Scientist: How does a binder grip a loop that mixes greasy side chains with polar backbone groups, which need partners once water is displaced? That is the problem on this SUEL-type lectin domain-containing protein from oysters (Ostreidae).

The target is MKTLFLFTCLLLLFEVGESWVWGGSSWFGPTTTSICQNQKLTLHCGHGRVIKIRHANYGRTNYFTCPRGNLHTDDCESSDTKEIVKKRCNGRRKCTLTATNSIFGNPCHGTTKYLEVTFKCIHDDEKRSLKNVK

The starting 65-residue minibinder is DAFEALKARLRAAGMEAGVIRLEAQYRNGIKDPRVLEKMVQQLEEMKRSGQYEQWSRQYRREYLQ

Here is the predicted structure of the unmutated complex.
Amino acid sequence: MKTLFLFTCLLLLFEVGESWVWGGSSWFGPTTTSICQNQKLTLHCGHGRVIKIRHANYGRTNYFTCPRGNLHTDDCESSDTKEIVKKRCNGRRKCTLTATNSIFGNPCHGTTKYLEVTFKCIHDDEKRSLKNVK
Amino acid sequence: DAFEALKARLRAAGMEAGVIRLEAQYRNGIKDPRVLEKMVQQLEEMKRSGQYEQWSRQYRREYLQ
């Protein structure tokens, strides 16, 4: 009985979709990626670089990204998304986002949504070499 | 009718996965001709920009199994 309960919880965790996206340097320009509602996205920057969010939306702005379920509209944006993603990711080397209504709101009921993020990796070394310590 | 014309338009362009996607929406009760027309236009844009074939393979793998 106890063993079956533990396996059931683990199976639910294993069914969560995950995507890992590595950002390029600022010379390559920003990286844009999307994940479907209820999936996880992890953004990565290489050593010595941190994430800078350029754009984000949770909703639907076309009919071909994440074409699961019912797609009633392509005019669905959540205005708070960029600030939410910035708070979680800006200045970090790595961050994980889960594309859910509870985090980003529900701007269009009944339409399957996705999280779209545009980010770049910027150099982390903005400290001390330019500052007058003594 | 309008729906059959949209399917024929996708078939003429060789977009069978697009036809299946359009039929799924129609079957689910999403029958507004403006919505269906926009969906077809976006599929056609993906074809012209060279993105449709990758989308089609992903769609078949993930949603038509």

Colleague: All structures and outcomes here come from computation, not experiment. Each round mutates the reference, the best design so far, and mutations carry forward only when the variant outranks it.

Scientist: Rate p.Arg21Phe with p.Met39Gln: helps, hurts, or neutral?

Colleague: Helps greatly, by prediction, making this the reference. Binder position 21 loses a hydrogen bond to target Pro67's backbone but now rests against both Pro67 and Leu71. Binder Gln39 keeps methionine's contact with target Tyr63 and adds a hydrogen bond to Leu71's backbone. The pose also shifts, and neither mutation can take sole credit.

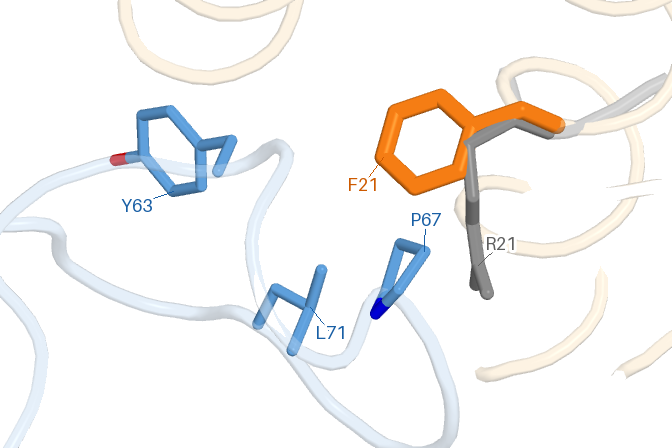
p.Arg21Phe by target Tyr63, Pro67 and Leu71, with the old binder overlaid on the new pose (old side chain gray, new orange, target blue). Throughout, dashed lines are the polar contacts of just the one model drawn; the discussion ignores those that don't recur across predictions.

Scientist: With p.Gln51Glu and p.Trp55Phe, is binding stronger or weaker?

Colleague: Predicted much weaker. Binder Glu51 loses a faint contact with target Phe7. Binder Phe55 still meets target Phe64 and Pro67, but lacks the indole NH that bonds to Phe64's backbone, plausibly the larger loss.

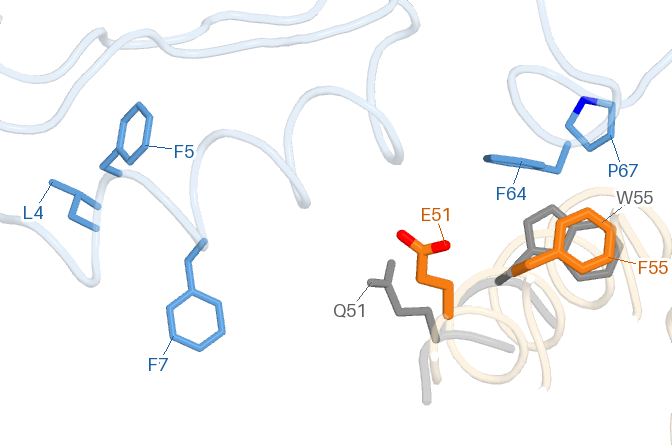
p.Trp55Phe and p.Gln51Glu with target Phe7, Phe64 and Pro67.

Scientist: Is the p.Gln54Trp variant predicted to be the better binder?

Colleague: No, predicted comparable, so the reference stands. Glutamine grazes target Leu11, whereas tryptophan lies against Cys9 and Leu10, apparently without net benefit.

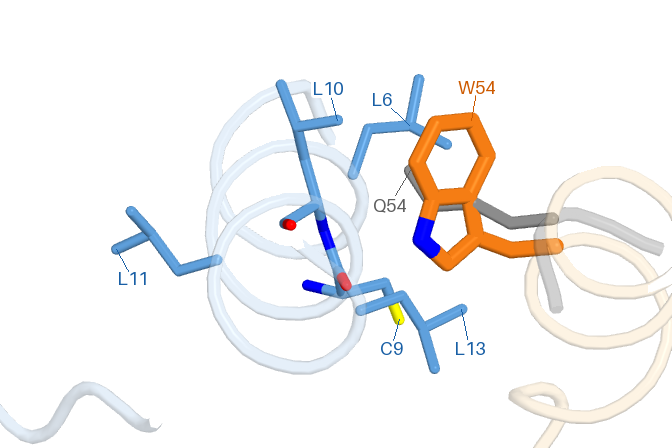
p.Gln54Trp with target Cys9, Leu10 and Leu11.

Scientist: Would I regret ordering p.Phe21Val?

Colleague: Probably; predicted binding gets worse. Phenylalanine reaches from the binder's second helix to target Pro67 and Leu71. Valine makes no lasting contact, presumably because it is too short.

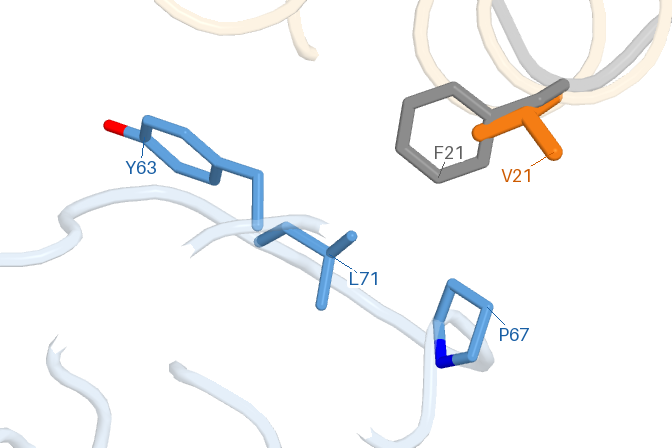
p.Phe21Val with target Tyr63, Pro67 and Leu71.

Scientist: Does p.Ile30Val with p.Glu62Tyr help, hurt, or do neither?

Colleague: It helps predicted binding, and both carry forward. In the binder's loop, Val30 adds target Leu71 to its contacts with Asn70 and His72. On the fourth helix, Tyr62 settles against target Phe14, which glutamate only brushes. Binder Asn28 loses its hydrogen bond to target Gly69's backbone, but better packing at either position may outweigh that.

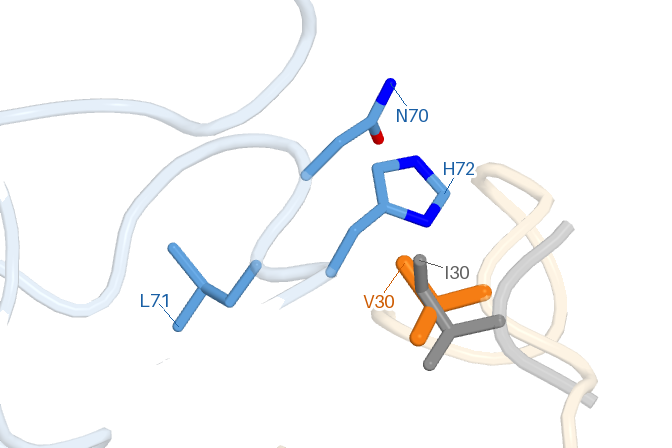
p.Ile30Val with target Asn70, Leu71 and His72.

Scientist: Stronger or weaker with p.Val35Ile and p.Gln39Arg?

Colleague: Far weaker, by prediction. In the reference, both third-helix residues touch target Tyr63, and Gln39 bonds to target Leu71's backbone. Larger replacements may crowd this spot, but the variant cannot be placed reliably enough to tell.

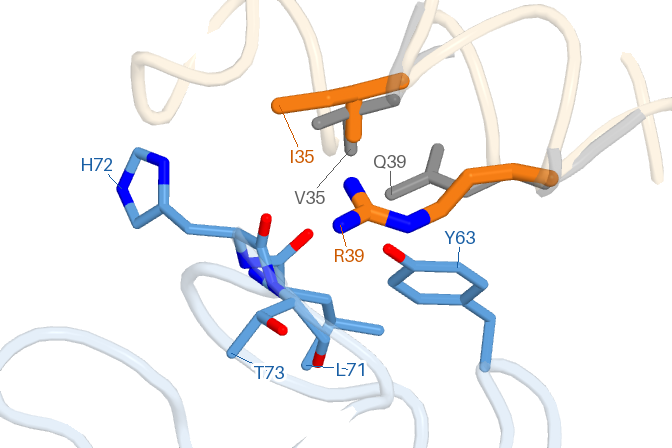
p.Gln39Arg and p.Val35Ile overlaid on the earlier pose, with target Tyr63, Leu71 and His72.

Scientist: Does p.Tyr62Phe make a better binder?

Colleague: No, predicted about equal, so tyrosine stays. Phenylalanine keeps the contact with target Phe14, and its backbone bonds to target Arg68. The hydroxyl seems dispensable.

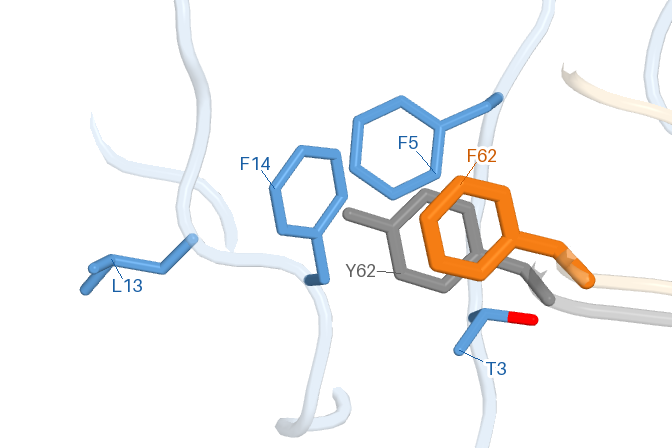
p.Tyr62Phe with target Leu13 and Phe14.

Scientist: Is p.Val35Ile with p.Gln42Met an order I'd regret?

Colleague: Probably; modelled binding falls sharply. Binder Ile35 retains target Tyr63 and His72. Binder Met42 lies against target Tyr63 and Phe64 but forfeits glutamine's hydrogen bonds to the Tyr63 backbone and Asp74. That loss is a likely cause, though isoleucine could contribute.

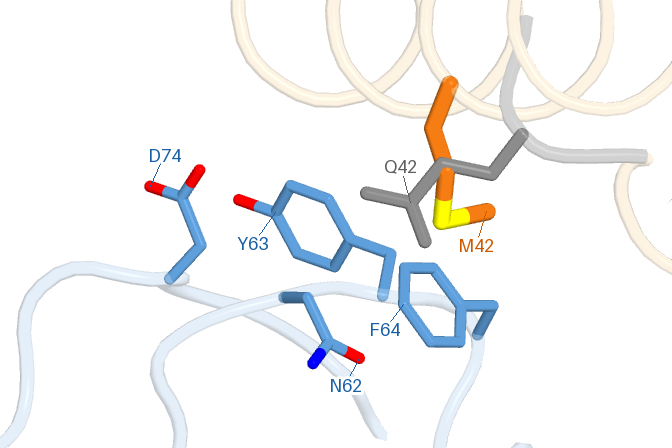
p.Gln42Met with target Asn62, Tyr63, Phe64 and Asp74.

Scientist: How does p.Val30Thr rate?

Colleague: It hurts predicted binding badly. Valine nestles against target Asn70, Leu71 and His72; threonine only skims them, although binder Tyr63 gains contact with target Cys66. The two are similar in shape, so a hydroxyl apparently substitutes poorly for a methyl here.

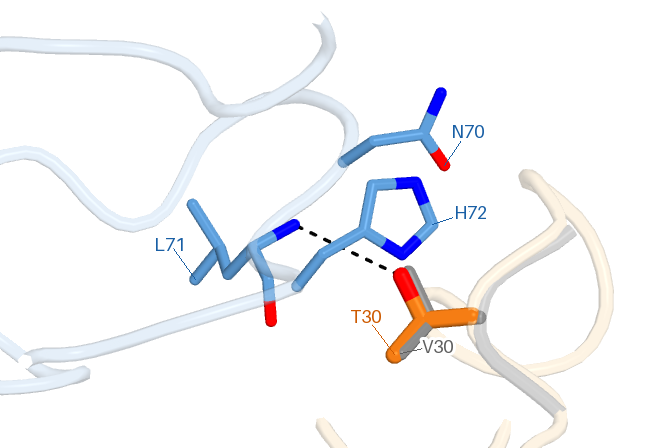
p.Val30Thr by target Asn70, Leu71 and His72, with the old binder overlaid on the new pose.

Scientist: Pick the word for p.Val30Tyr with p.Ser49Met: stronger or weaker?

Colleague: Weaker, by a wide predicted margin. Binder Tyr30 keeps only target His72, and Met49 gains a mere graze of target Thr3. Binder Gln25 and Gln39 lose hydrogen bonds to the target backbone at Gly69 and Leu71, and binder Val35 leaves His72. The bulky ring may be displacing its neighbours.

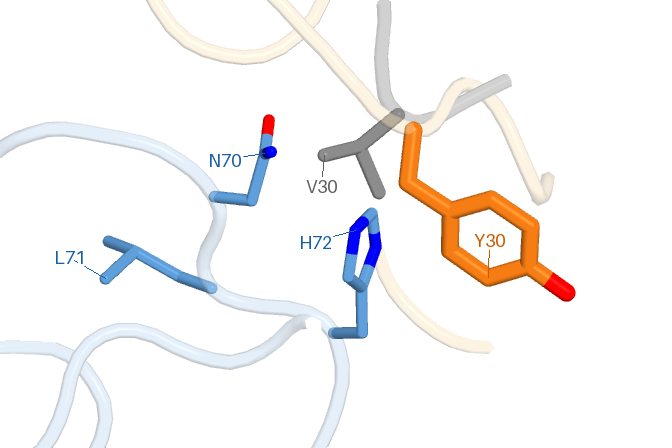
p.Val30Tyr with target Asn70, Leu71 and His72.

Scientist: Is the variant with p.Gln54Arg and p.Trp55Arg better?

Colleague: No, predicted far worse. Binder position 54 loses target Phe7. Binder Trp55 covers target Leu10, Phe64 and Pro67 and bonds to Phe64's backbone, whereas arginine scarcely reaches Phe64. Charged side chains probably suit this greasy patch poorly.

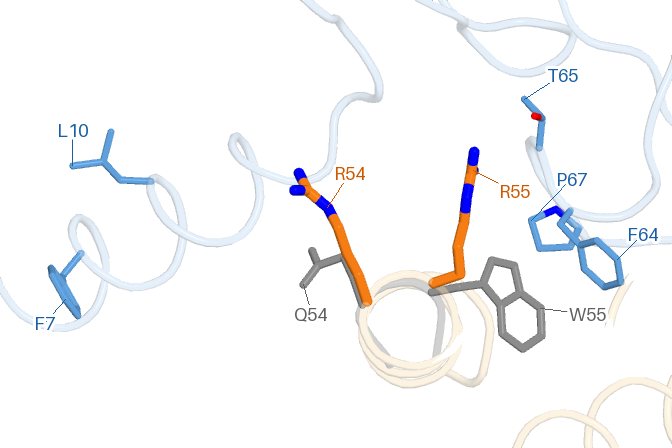
p.Trp55Arg and p.Gln54Arg with target Phe7, Leu10, Phe64 and Pro67.

Scientist: Would I regret p.Phe21Leu with p.Tyr62Glu?

Colleague: Not really; predicted binding is about unchanged, and the reference stays. Binder Leu21 only brushes target Tyr63, Pro67 and Leu71, while binder Glu62 and Trp55 lose target Phe14 and Pro67, respectively. Binder Asn28 regains its bond to target Gly69, but the contacts don't fully explain this tolerance.

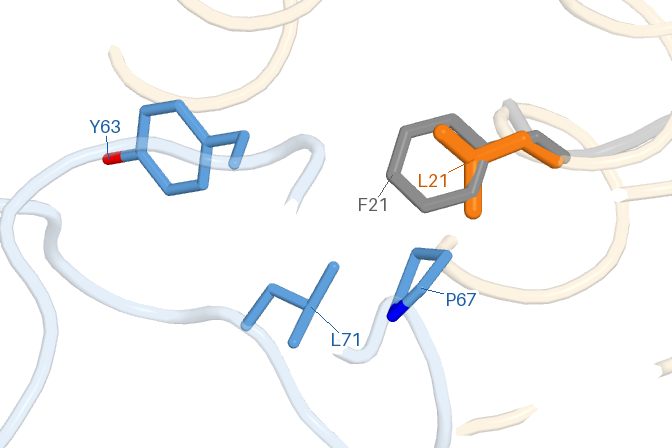
p.Phe21Leu with target Tyr63, Pro67 and Leu71.

Scientist: Rate p.Gln25Trp with p.Gln58Lys: helps, hurts, or neutral?

Colleague: Hurts severely, by prediction. In the reference, binder Gln25 bonds to the target backbone at Gly69 and Leu71, and binder Gln58 touches target Leu10. Tryptophan cannot both donate and accept hydrogen bonds as an amide does, but without a trustworthy pose that explanation is tentative.

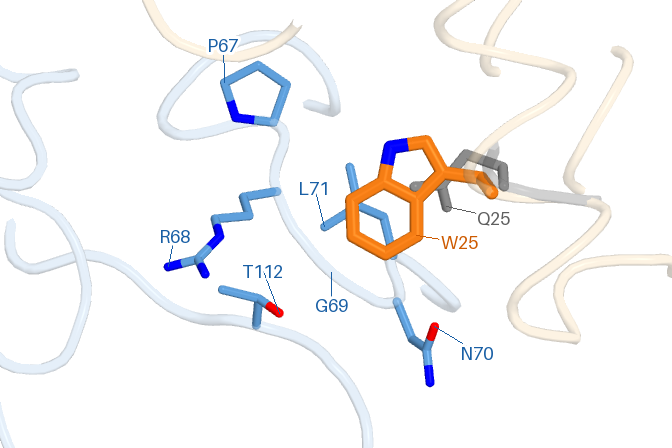
p.Gln25Trp overlaid on the earlier pose, with target Gly69, Asn70 and Leu71.

Scientist: And p.Val30Ile with p.Trp55Met: stronger or weaker?

Colleague: Computed to be much weaker. Binder Ile30 loses target Leu71. Binder Met55 still touches target Phe64 but gives up the backbone bond, Leu10 and Pro67. Gains elsewhere, including binder Phe21 and Gln42 reaching Phe64, evidently don't compensate.

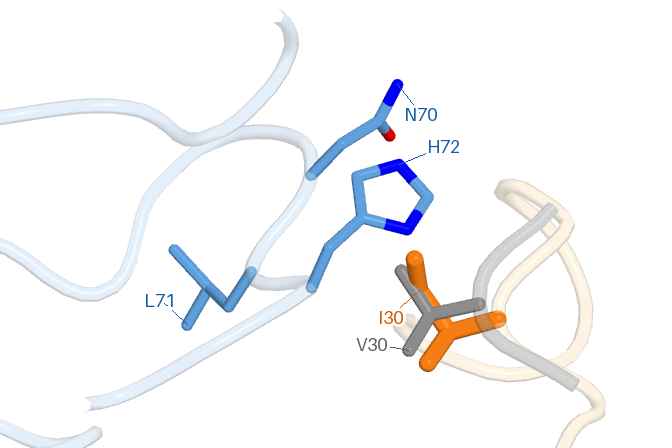
p.Val30Ile with target Asn70, Leu71 and His72.

Scientist: Do p.Gly29Ser and p.Val35Asn give a better binder?

Colleague: No, predicted far worse. Binder position 29 grazes target His72 either way. Binder Asn35 keeps valine's partners and adds hydrogen bonds to target Tyr63 and the Leu71 and His72 backbone. The contacts don't explain the drop; perhaps stripping water from the amide costs too much, or the binder's loop needs glycine.

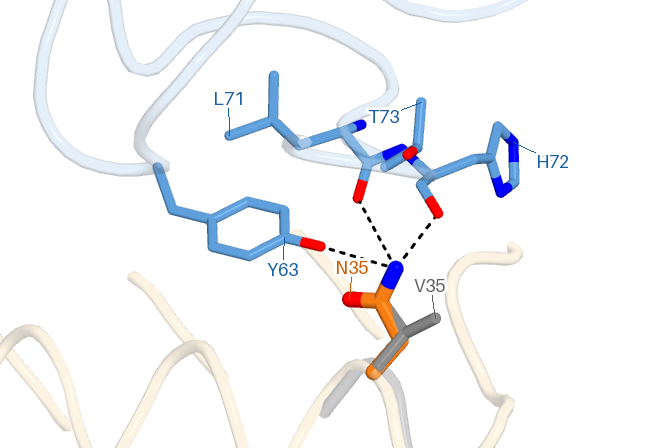
p.Val35Asn with target Tyr63, Leu71 and His72.

Scientist: Would I be sorry to order p.Gln39Ile with p.Tyr62Ile?

Colleague: Probably; expected binding gets worse. Binder Ile39 keeps target Tyr63 but cannot hydrogen-bond to Leu71, and binder Ile62 loses target Phe14. Binder Lys38 also stops pressing against target Asp74. Since another variant tolerates losing Phe14, I suspect the missing hydrogen bond.

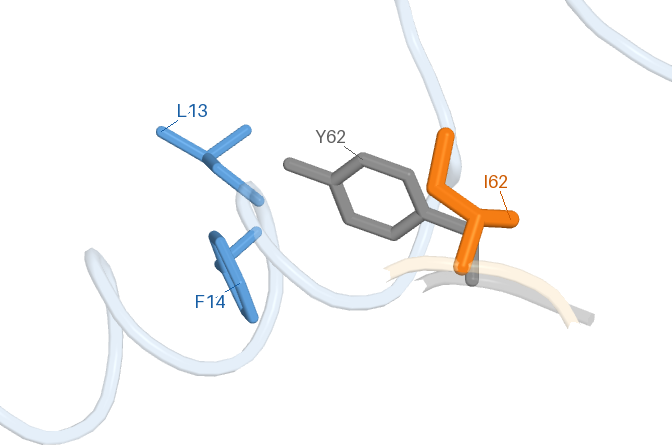
p.Tyr62Ile with target Leu13 and Phe14.

Scientist: Is p.Gln42Val helpful, harmful, or neutral?

Colleague: Very harmful to predicted binding. Glutamine lies against target Asn62 and Tyr63, bonding to the latter's backbone and to Asp74. The variant has no dependable pose, but valine probably lacks both the reach and the polarity required.

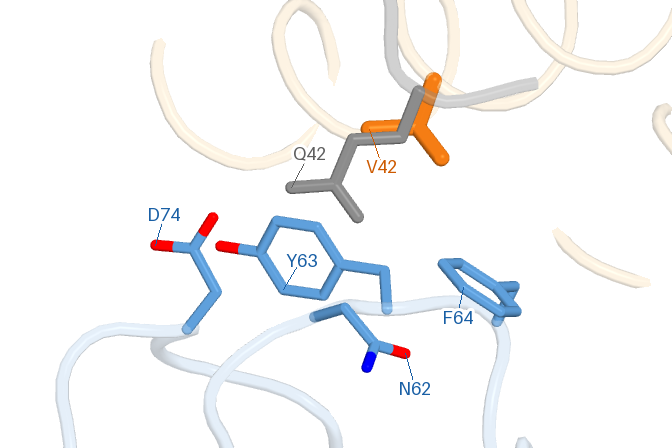
p.Gln42Val with target Asn62, Tyr63, Phe64 and Asp74.

Scientist: Which fits p.Val35Tyr with p.Gln51Trp, stronger or weaker?

Colleague: Far weaker, as modelled. In the reference, binder Val35 fits against target Tyr63 and His72, and binder Gln51 against target Leu6. Large rings may not fit, though no reliable pose emerges to show it.

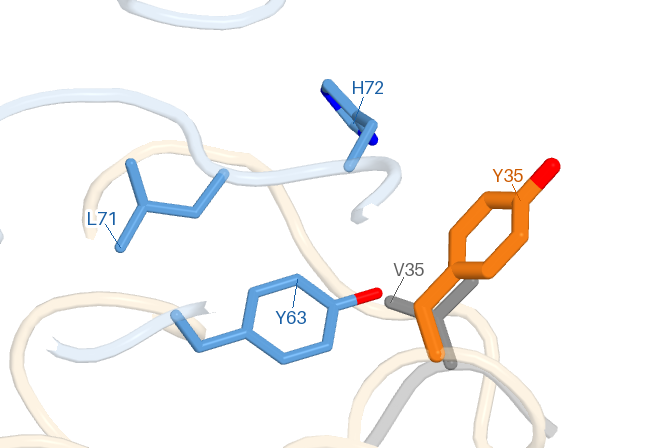
p.Val35Tyr with target Tyr63, Leu71 and His72.

Scientist: Is the p.Met46Leu variant the better binder?

Colleague: Yes, predicted better, and it becomes the reference. Both side chains meet target Phe64 from the third helix, so contacts alone don't explain it. Leucine is less flexible and may lose less freedom on binding.

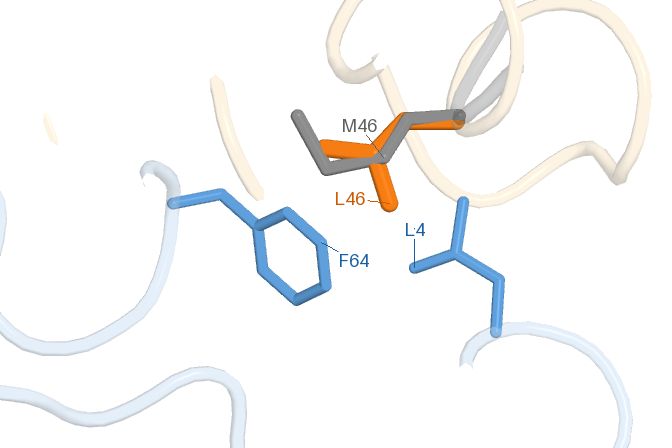
p.Met46Leu by target Leu4 and Phe64, with the old binder overlaid on the new pose.

Scientist: Which design is best overall?

Colleague: That one, predicted to bind far better than the start, with a confidently modelled interface. It carries p.Arg21Phe, p.Ile30Val, p.Met39Gln, p.Met46Leu and p.Glu62Tyr.

Its sequence is DAFEALKARLRAAGMEAGVIFLEAQYRNGVKDPRVLEKQVQQLEELKRSGQYEQWSRQYRRYYLQ

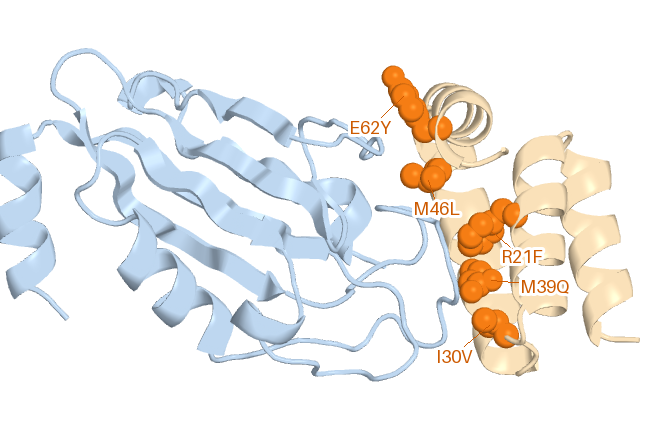
The final complex, target pale blue and binder pale orange, with side chains that differ from the start as orange spheres.

Scientist: So what does this target want from a binder?

Colleague: The predictions favor fitted nonpolar side chains around glutamines that satisfy the loop's backbone. On the binder, that means glutamine at 25, 39 and especially 42, compact valines at 30 and 35, and leucine at 46. Binder Phe21 supplies reach, and Trp55 combines a broad ring with a hydrogen bond. Position 62 accepts either tyrosine or phenylalanine. Binder Lys38 pairs with target Asp74, and binder Tyr59 and Tyr63 cover target Pro67, though these three go untested.

The predictions disfavor valine at binder position 21 or 42 and threonine at 30. Less directly, through paired mutations, they also argue against replacing Trp55, adding bulk at 25, 30 or 35, or making 35 polar, even when that adds hydrogen bonds.